# Designing a nanobody against a Nitrospinota peroxiredoxin

The target is a peroxiredoxin from a Nitrospinota bacterium, and the sequence used may be just one domain of it. The site is a surface of helices and adjoining loops that mixes hydrophobic, polar and charged side chains.

Target sequence: MSNGPTSGAQFVIFAHSGDYDRLYQVATLAVSASANGDDVRVILFFEALRRFADDDLDDTRLPASYGEEGSRIEARMKKARAHSVSDLIDTARQTGKLKLYACAAQVKFLDLSEEDLEGIVDEVISLPNFLKQTSGARTKLFI

Starting binder, a 112-residue nanobody (VHH): EVQLVESGGGLVQAGGSLRLSCVASGITLDSDRVAWYRQPPGNERDWVATIVFGIAAYADSVKGRFTVSRDNAKNTLYLQMNSLEPEDTATYYCWDRGNSIWGQGTLVTVSS

Predicted starting complex, target first:
């Protein structure tokens, strides 16, 4: 048994926001890193966790700060047939390189059951344990 | 009328190679939404490979052995399959998610 640090190129995303532009960025990074062979780990908090648990990732809720431009951006994405967030996450999962986590504290804050999370996340984990497992990550992003 | 037509399947010995083609008609292939799937006998369809944002992604079971590519001039998606194993035996399909269209499939049989 090796006593050295856990090997491998990990790509870690801490995702808080339920805003579509942020979820889109989480999904595009996850699929791109997965396709490049990285060990991709995404931990979900607060509104990001709620969007996954409610399975409504494709609702294009852009922040209100976009104003009227938000509607034009949404229309252009639809016209361009942009990938949906759910499609990108599914593709990343199919590589076998993506693992999704729910933060255990956030599961309690949001009053989510194991049934709510079945088929949605791969693991419910405490943040201290998640940080221990990912201490050697090459990339850590907060979105 | 929109159609996807796969070809290039057949019988091949283990360790051999085949190249599958998926030709689109009635649409321009969109590399972001077209993928290869396969259905082993008696099983469900499994994802094999896709091109997303210009990056090829592969199922672990085929990574390093299969290569997906596209020829825009021919409106064709390819799957180059090398080092074939008996467990690669399946009907191979291309899928266009944008129009929810499957091709008819092409059978690949890998003998030991």
């Amino acid at each position: 048994m090796s006593n050295g640090p856990t090997s491998g190129a990990q790509f870690v995303i801490f995702a808080h926001s339920g805003d579509y532009d942020r979820l889109y960025q989480v999904a595009t990074l996850a699929v791109s890193a997965s396709a490049n062979g990285d060990d991709v780990r995404v931990i979900l908090f607060f509104e990001a966790l709620r969007r996954f648990a409610d399975d409504d990732l494709d609702d294009t809720r852009l922040p209100a700060s976009y104003g009227e431009e938000g509607s034009r951006i949404e229309a252009r994405m639809k016209k361009a047939r942009a990938h949906s967030v759910s499609d990108l996450i599914d593709t990343a999962r199919q590589t076998g390189k993506l693992k999704l986590y729910a933060c255990a504290a956030q599961v309690k804050f949001l009053d989510l059951s194991e049934e709510d999370l079945e088929g949605i996340v791969d693991e419910v984990i405490s943040l201290p344990n998640f940080l221990k497992q990912t201490s050697g990550a090459r990339t850590k992003l907060f979105i | 009328e929109v159609q996807l037509v796969e070809s290039g399947g057949g019988l091949v010995q283990a360790g051999g190679s085949l190249r599958l083609s998926c030709v689109a008609s009635g649409i321009t292939l969109d590399s972001d939404r077209v993928a290869w799937y396969r259905q082993p006998p008696g099983n469900e369809r499994d994802w094999v490979a896709t091109i997303v944002f210009g990056i090829a992604a592969y199922a672990d079971s085929v990574k390093g052995r299969f290569t997906v590519s596209r020829d825009n001039a021919k409106n064709t998606l390819y799957l180059q399959m090398n080092s074939l194993e008996p467990e690669d035996t399946a009907t191979y399909y291309c899928w266009d998610r944008g129009n929810s269209i499957w091709g008819q499939g092409t059978l690949v049989t890998v003998s030991s």

Residues are numbered sequentially along each chain, without an antibody numbering scheme. All structures and binding effects here are computed, not measured. Each round makes substitutions in the baseline, the best design so far, and is compared with it. The starting design has no reliably predicted binding pose.

## Round 1: R97Q

The binder's Arg97, in CDR3, becomes a neutral glutamine. Without a reliable pose, the arginine has no assignable partner. The substitution is predicted to be damaging and is dropped. The pose remains uncertain, so no contact explains the result.

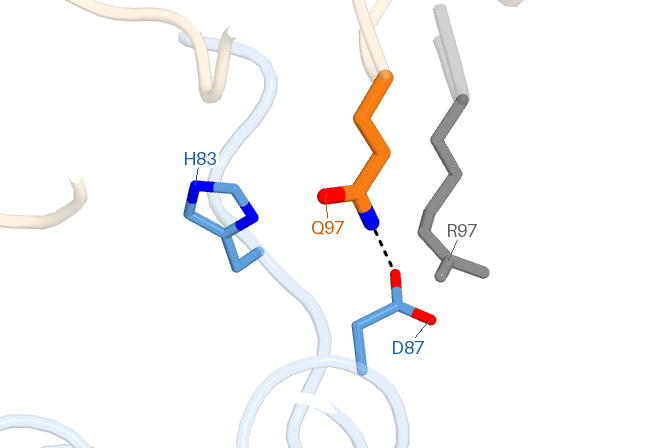
R97Q near the target's His83 and Asp87, with the old side chain in gray, the new one in orange and target residues in blue. Each close-up shows one of several predicted models, with close polar atoms joined by dashes; the description keeps to bonds found in a majority of the models.

## Round 2: F53W

Phe53 in the binder's CDR2, whose contacts are likewise unknown, grows into tryptophan. This variant is expected to be a weaker binder and is set aside. The larger ring brings no dependable pose, leaving the cause open.

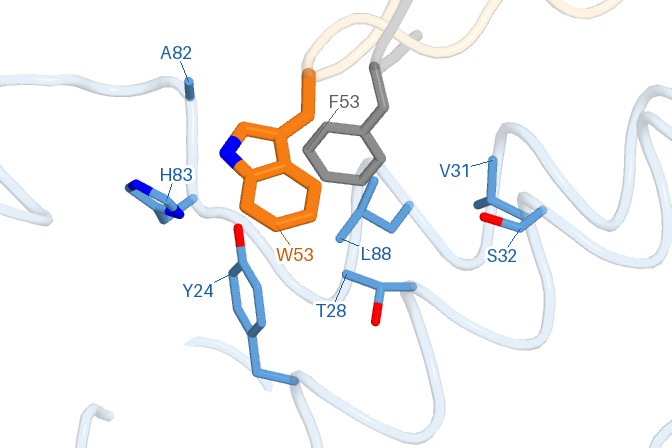
F53W with the target's Tyr24, Thr28, Val31, Ser32, Ala82, His83 and Leu88.

## Round 3: Y58F

The binder's Tyr58, a CDR2 residue with no established partner, loses its hydroxyl. The change is predicted to be tolerated, with about the same result as the baseline, and is not adopted. The placement on the target is still unresolved.

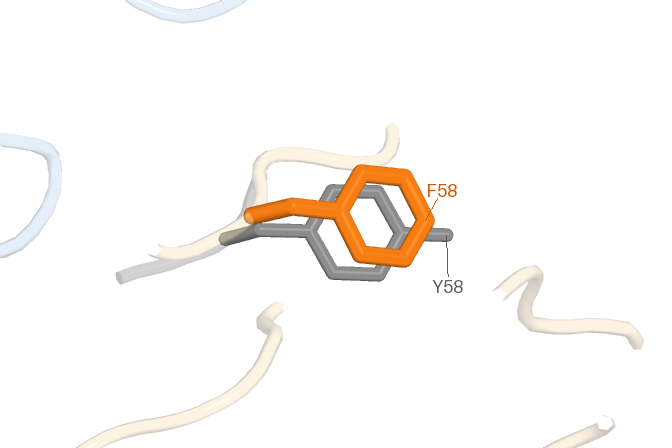
Y58F, with no target residue close enough to draw.

## Round 4: V52N and Y58P

In the binder's CDR2, Val52 becomes a polar asparagine and Tyr58 a backbone-restricting proline. Neither old residue has defined contacts. The pair is inferior by the score and is discarded. No trustworthy pose emerges, and either substitution could be responsible.

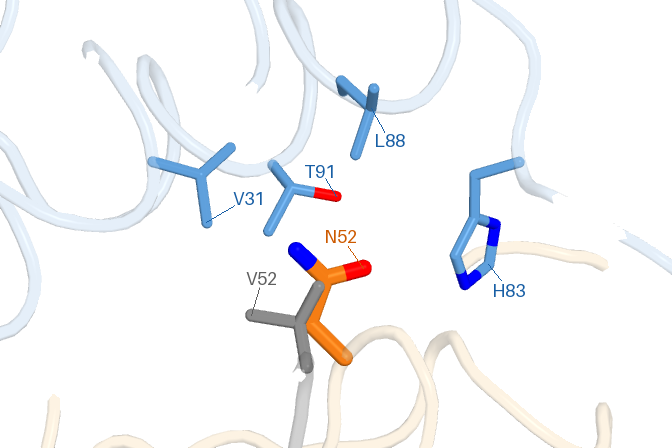
V52N with the target's Val31, His83, Leu88 and Thr91.

## Round 5: D30Q and D32G

The binder's CDR1 gives up the negative charges of Asp30 and Asp32, neither of which has a known partner. Together the substitutions are predicted to be damaging, and the starting design remains the baseline. Again there is no reliable interface to interpret.

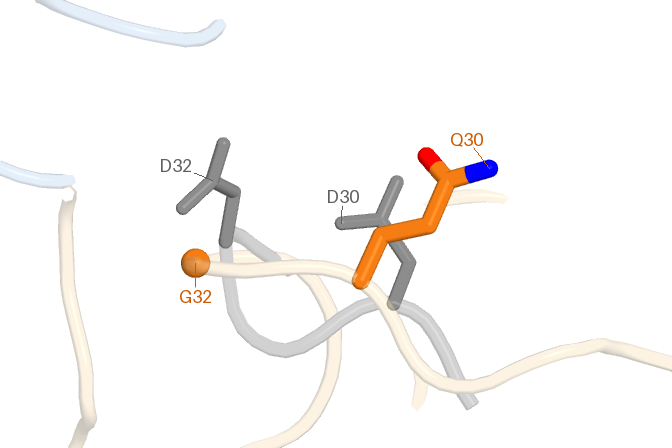
D32G and D30Q, with the old binder laid onto the new pose and no target residue close enough to draw.

## Round 6: R97K

The binder's Arg97, still without defined contacts, becomes lysine. This is predicted to be advantageous, and the variant becomes the baseline.

A credible pose appears, in which the binder's Lys97 rests against the target's Asp87 and forms a salt bridge with it. Neutral glutamine could not make that ion pair. Arginine is also positive, however, so lysine's shorter, slimmer side chain probably matters too.

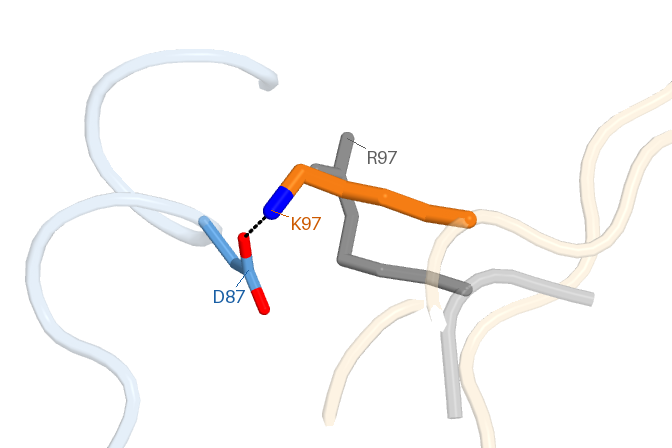
R97K beside the target's Asp87.

## Round 7: R33D and F53Y

The binder's Arg33, in CDR1, lies against the target's Asp87 in a salt bridge, while its Phe53 leans on the target's Leu88. They become aspartate and tyrosine. The pair is predicted to destabilize the complex severely and is rejected.

The pose is no longer reliable. Placing a negative charge beside Asp87 is a plausible cause, although the added tyrosine hydroxyl may contribute.

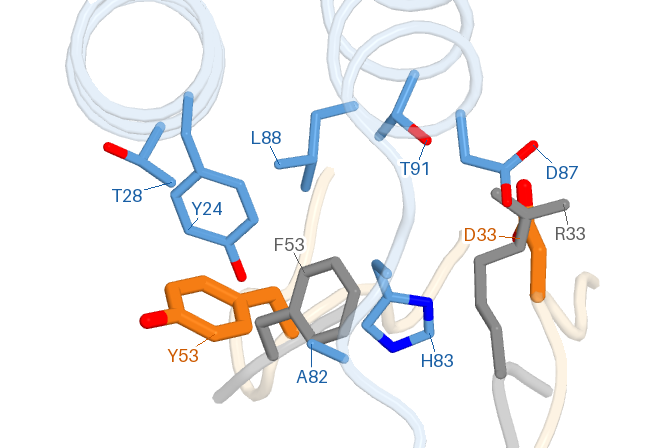
F53Y and R33D with the target's Tyr24, Thr28, Ala82, His83, Asp87, Leu88 and Thr91.

## Round 8: I55V

Ile55 in the binder's CDR2 grazes the target's Val31, Ser32 and Ala35. Valine shortens it by one carbon. The result is expected to be a weaker binder, so isoleucine stays. The pose becomes uncertain, which such light contacts do not readily explain.

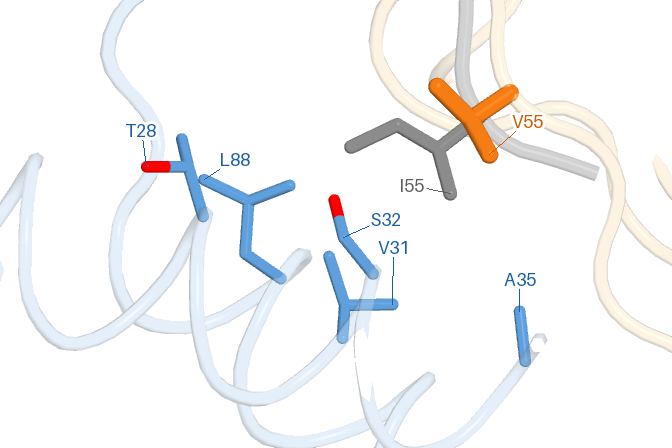
I55V laid onto the earlier design's pose, with the target's Thr28, Val31, Ser32, Ala35 and Leu88.

## Round 9: I55G and A56G

The binder's Ile55 and its neighbor Ala56, which brushes the target's Ala35, both become glycine. The pair is predicted to be tolerated but offers no clear gain, and the baseline stands.

Gly55 has no persistent contact, while Gly56 still skims Ala35. The binder's Asp32 now meets the target's His83, with a backbone hydrogen bond, and its Phe53 reaches the target's Val31. Meanwhile the binder's Arg33 stops packing against Asp87, and its Val52 leaves Leu88 and Thr91. A more flexible loop may let the binder trade one set of contacts for another.

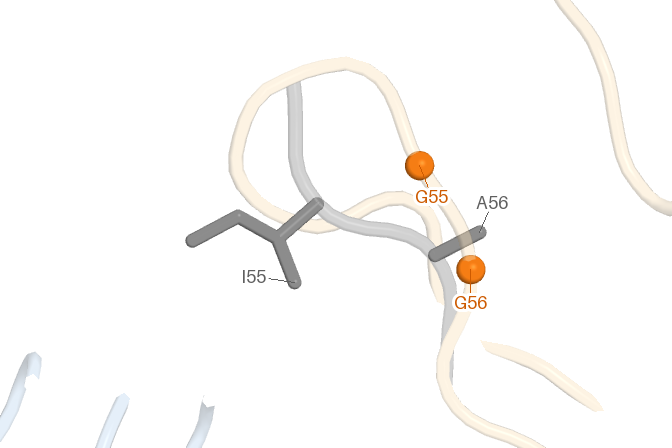
I55G and A56G, with the old binder laid onto the new pose and no target residue near enough to show.

## Round 10: G98R

Gly98 in the binder's CDR3 makes no lasting contact with the target. Replacing it with arginine is predicted to destabilize the complex, and the baseline keeps glycine.

Arg98 lies against the target's Arg81, bringing like charges together. The binder also loses the salt bridge from Arg33 to Asp87 and the packing of Thr50 on Thr91 and Val52 on Leu88. Repulsion or added bulk may be shifting this pose.

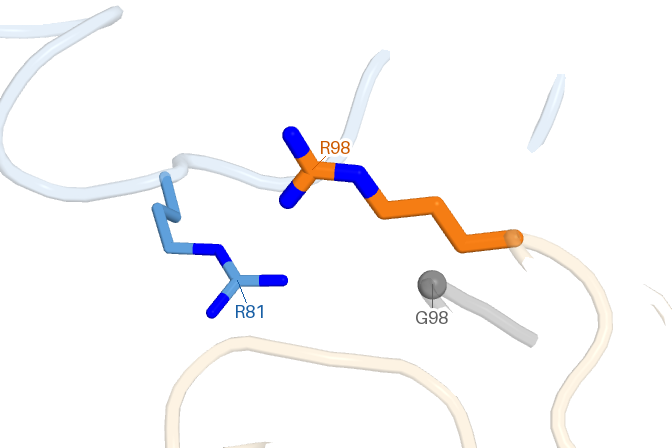
G98R beside the target's Arg81.

## Round 11: R33K and G98V

The binder's Arg33, paired with the target's Asp87, becomes lysine, and Gly98, which has no steady partner, becomes valine. By the score this combination is inferior, and it is not kept.

Lys33 only brushes the target's His83, Asp87, Asp90, Thr91 and Gln94, and Val98 finds no stable contact. The binder's Lys63 also loses its hydrogen bond to the backbone of the target's Ala35. The missing salt bridge may matter, but the substitutions cannot be judged separately.

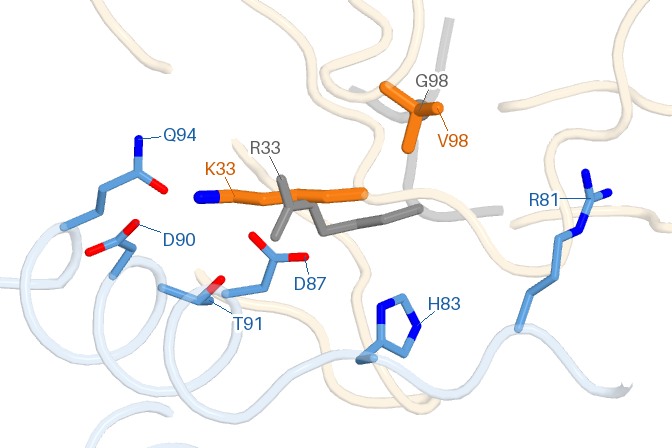
R33K and G98V with the target's Arg81, His83, Asp87, Asp90, Thr91 and Gln94.

## Round 12: R33A

The binder's Arg33, with its packing and salt bridge to the target's Asp87, is cut back to alanine. The variant is expected to bind more weakly and is dropped.

Ala33 makes only glancing contact with the target's His83. The binder's Phe53 gains a backbone hydrogen bond to that histidine, but Lys63 loses its bond to the target's Ala35. This single substitution suggests that position 33 benefits from a long, positive side chain that reaches Asp87.

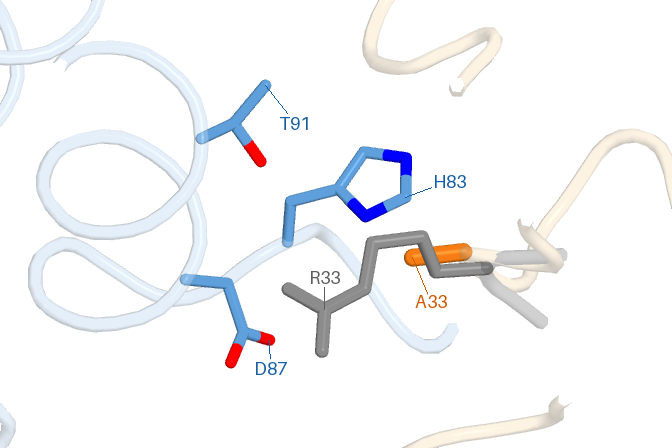
R33A with the target's His83, Asp87 and Thr91.

## Round 13: T50S

Thr50 in the binder's CDR2 sits against the target's Thr91. Serine keeps the hydroxyl and removes the methyl group. This is predicted to be highly damaging, and threonine is retained.

The variant has no dependable pose. The methyl probably supplies close packing against Thr91 or helps hold the binder's local shape.

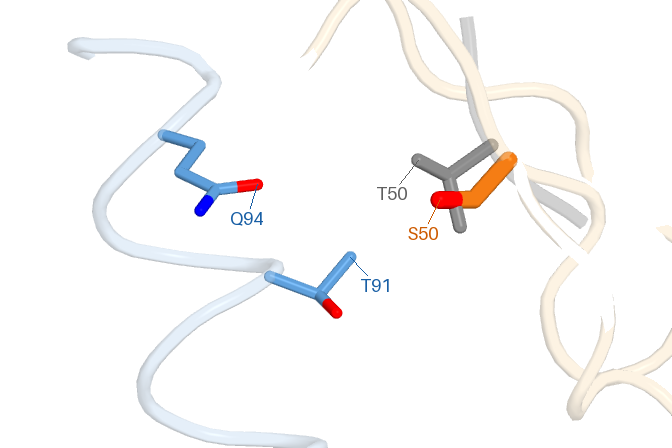
T50S with the target's Thr91 and Gln94.

## Round 14: S31N, R33K, F53D and A56L

In the binder's CDR1, Ser31 lightly touches the target's Ala80 and Arg33 pairs with Asp87. In CDR2, Phe53 rests on the target's Leu88 and Ala56 grazes Ala35. They become asparagine, lysine, aspartate and leucine, respectively. The set is predicted to stabilize the complex, and all four enter the baseline.

Asn31 and Asp53 each make a backbone hydrogen bond with the target's His83, against which Asp53 also packs. Lys33 lies along Asp87 and hydrogen-bonds to its backbone and to Thr91. Leu56 still only skims Ala35. This polar network may outweigh the lost salt bridge and aromatic contact, but no single substitution can take the credit. R33K also appeared in the inferior variant of round 11, so its value may depend on its neighbors.

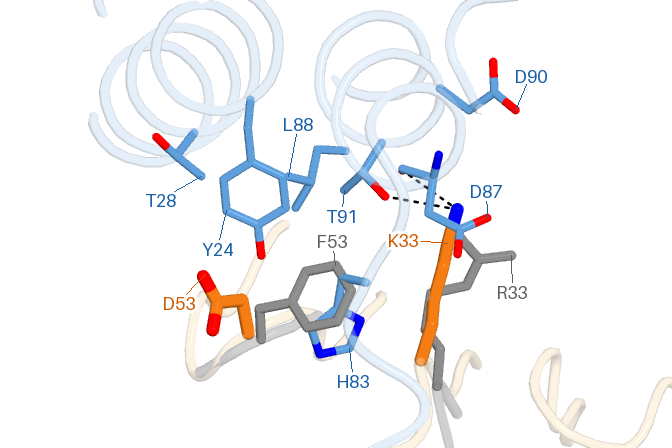
R33K and F53D with the target's Tyr24, Thr28, His83, Asp87, Leu88, Asp90 and Thr91.

## Round 15: V52I and G98R

The binder's Val52 nestles against the target's His83, Leu88 and Thr91, and Gly98 now makes a backbone hydrogen bond with the target's Arg81. They become isoleucine and arginine. The variant is expected to be a much stronger binder and becomes the baseline.

Ile52 keeps the valine's contacts and also reaches Asp87, plausibly filling the space better. Arg98 again lies against Arg81 despite their like charges, and the binder's Asp32 loses its salt bridge to that residue. Since G98R alone was unfavorable in round 10, V52I is a tempting explanation. However, the baseline has changed since then, and V52I is never tested alone.

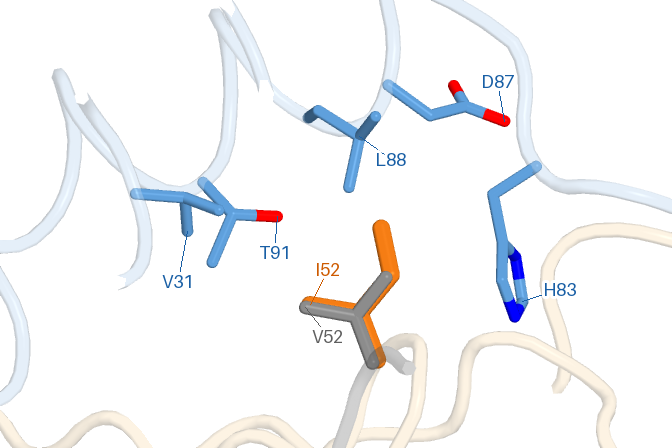
V52I with the target's Val31, His83, Asp87, Leu88 and Thr91.

## The best design

The round 15 variant is best overall, far superior to the start by the score and with a confidently predicted interface. It carries S31N, R33K, V52I, F53D, A56L, R97K and G98R.

Final sequence: EVQLVESGGGLVQAGGSLRLSCVASGITLDNDKVAWYRQPPGNERDWVATIIDGILAYADSVKGRFTVSRDNAKNTLYLQMNSLEPEDTATYYCWDKRNSIWGQGTLVTVSS

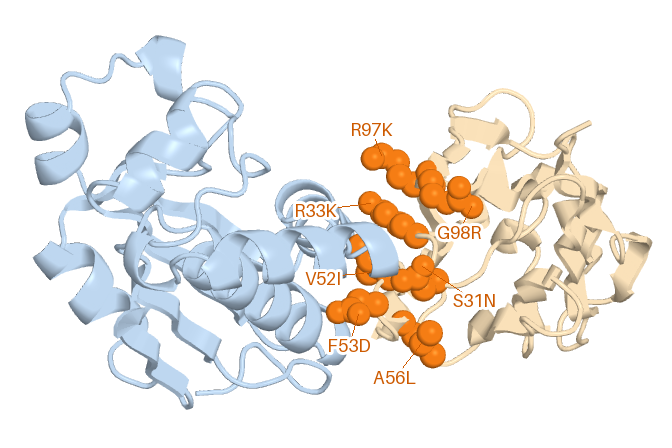
The whole final complex, with the target in pale blue, the binder in pale orange and side chains that differ from the start as orange spheres.

## What this target wants from a binder

The predictions favor long, positive side chains around the target's Asp87: lysine at binder position 97 for the salt bridge, and arginine or, in a suitable context, lysine at 33. Nearby, they favor branched residues, with the binder's Thr50 against the target's Thr91 and its Ile52 among His83, Asp87, Leu88 and Thr91.

Polar binder residues surround this core. Asn31 and Asp53 make backbone hydrogen bonds with the target's His83, and Asn31 also bonds to the backbone of Ala80. At the edge, the binder's Ile55 covers the target's Val31 and Ser32, though it can be spared when 55 and 56 are both glycine.

The binder's framework also contributes, although no round varies it. Tyr37 hydrogen-bonds to the target's Gln94, Trp47 lies on Gln94 and Thr95, Asp60 forms a salt bridge with the target's Lys97, and Lys63 bonds to the backbone of Ala35.

The predictions argue against serine at binder position 50, valine at 55, glutamine at 97 and alanine at 33, and probably against an acid at 33. Arginine at 98, facing the target's Arg81, calls for caution: it is part of the best design but is predicted to be damaging in its only test alone.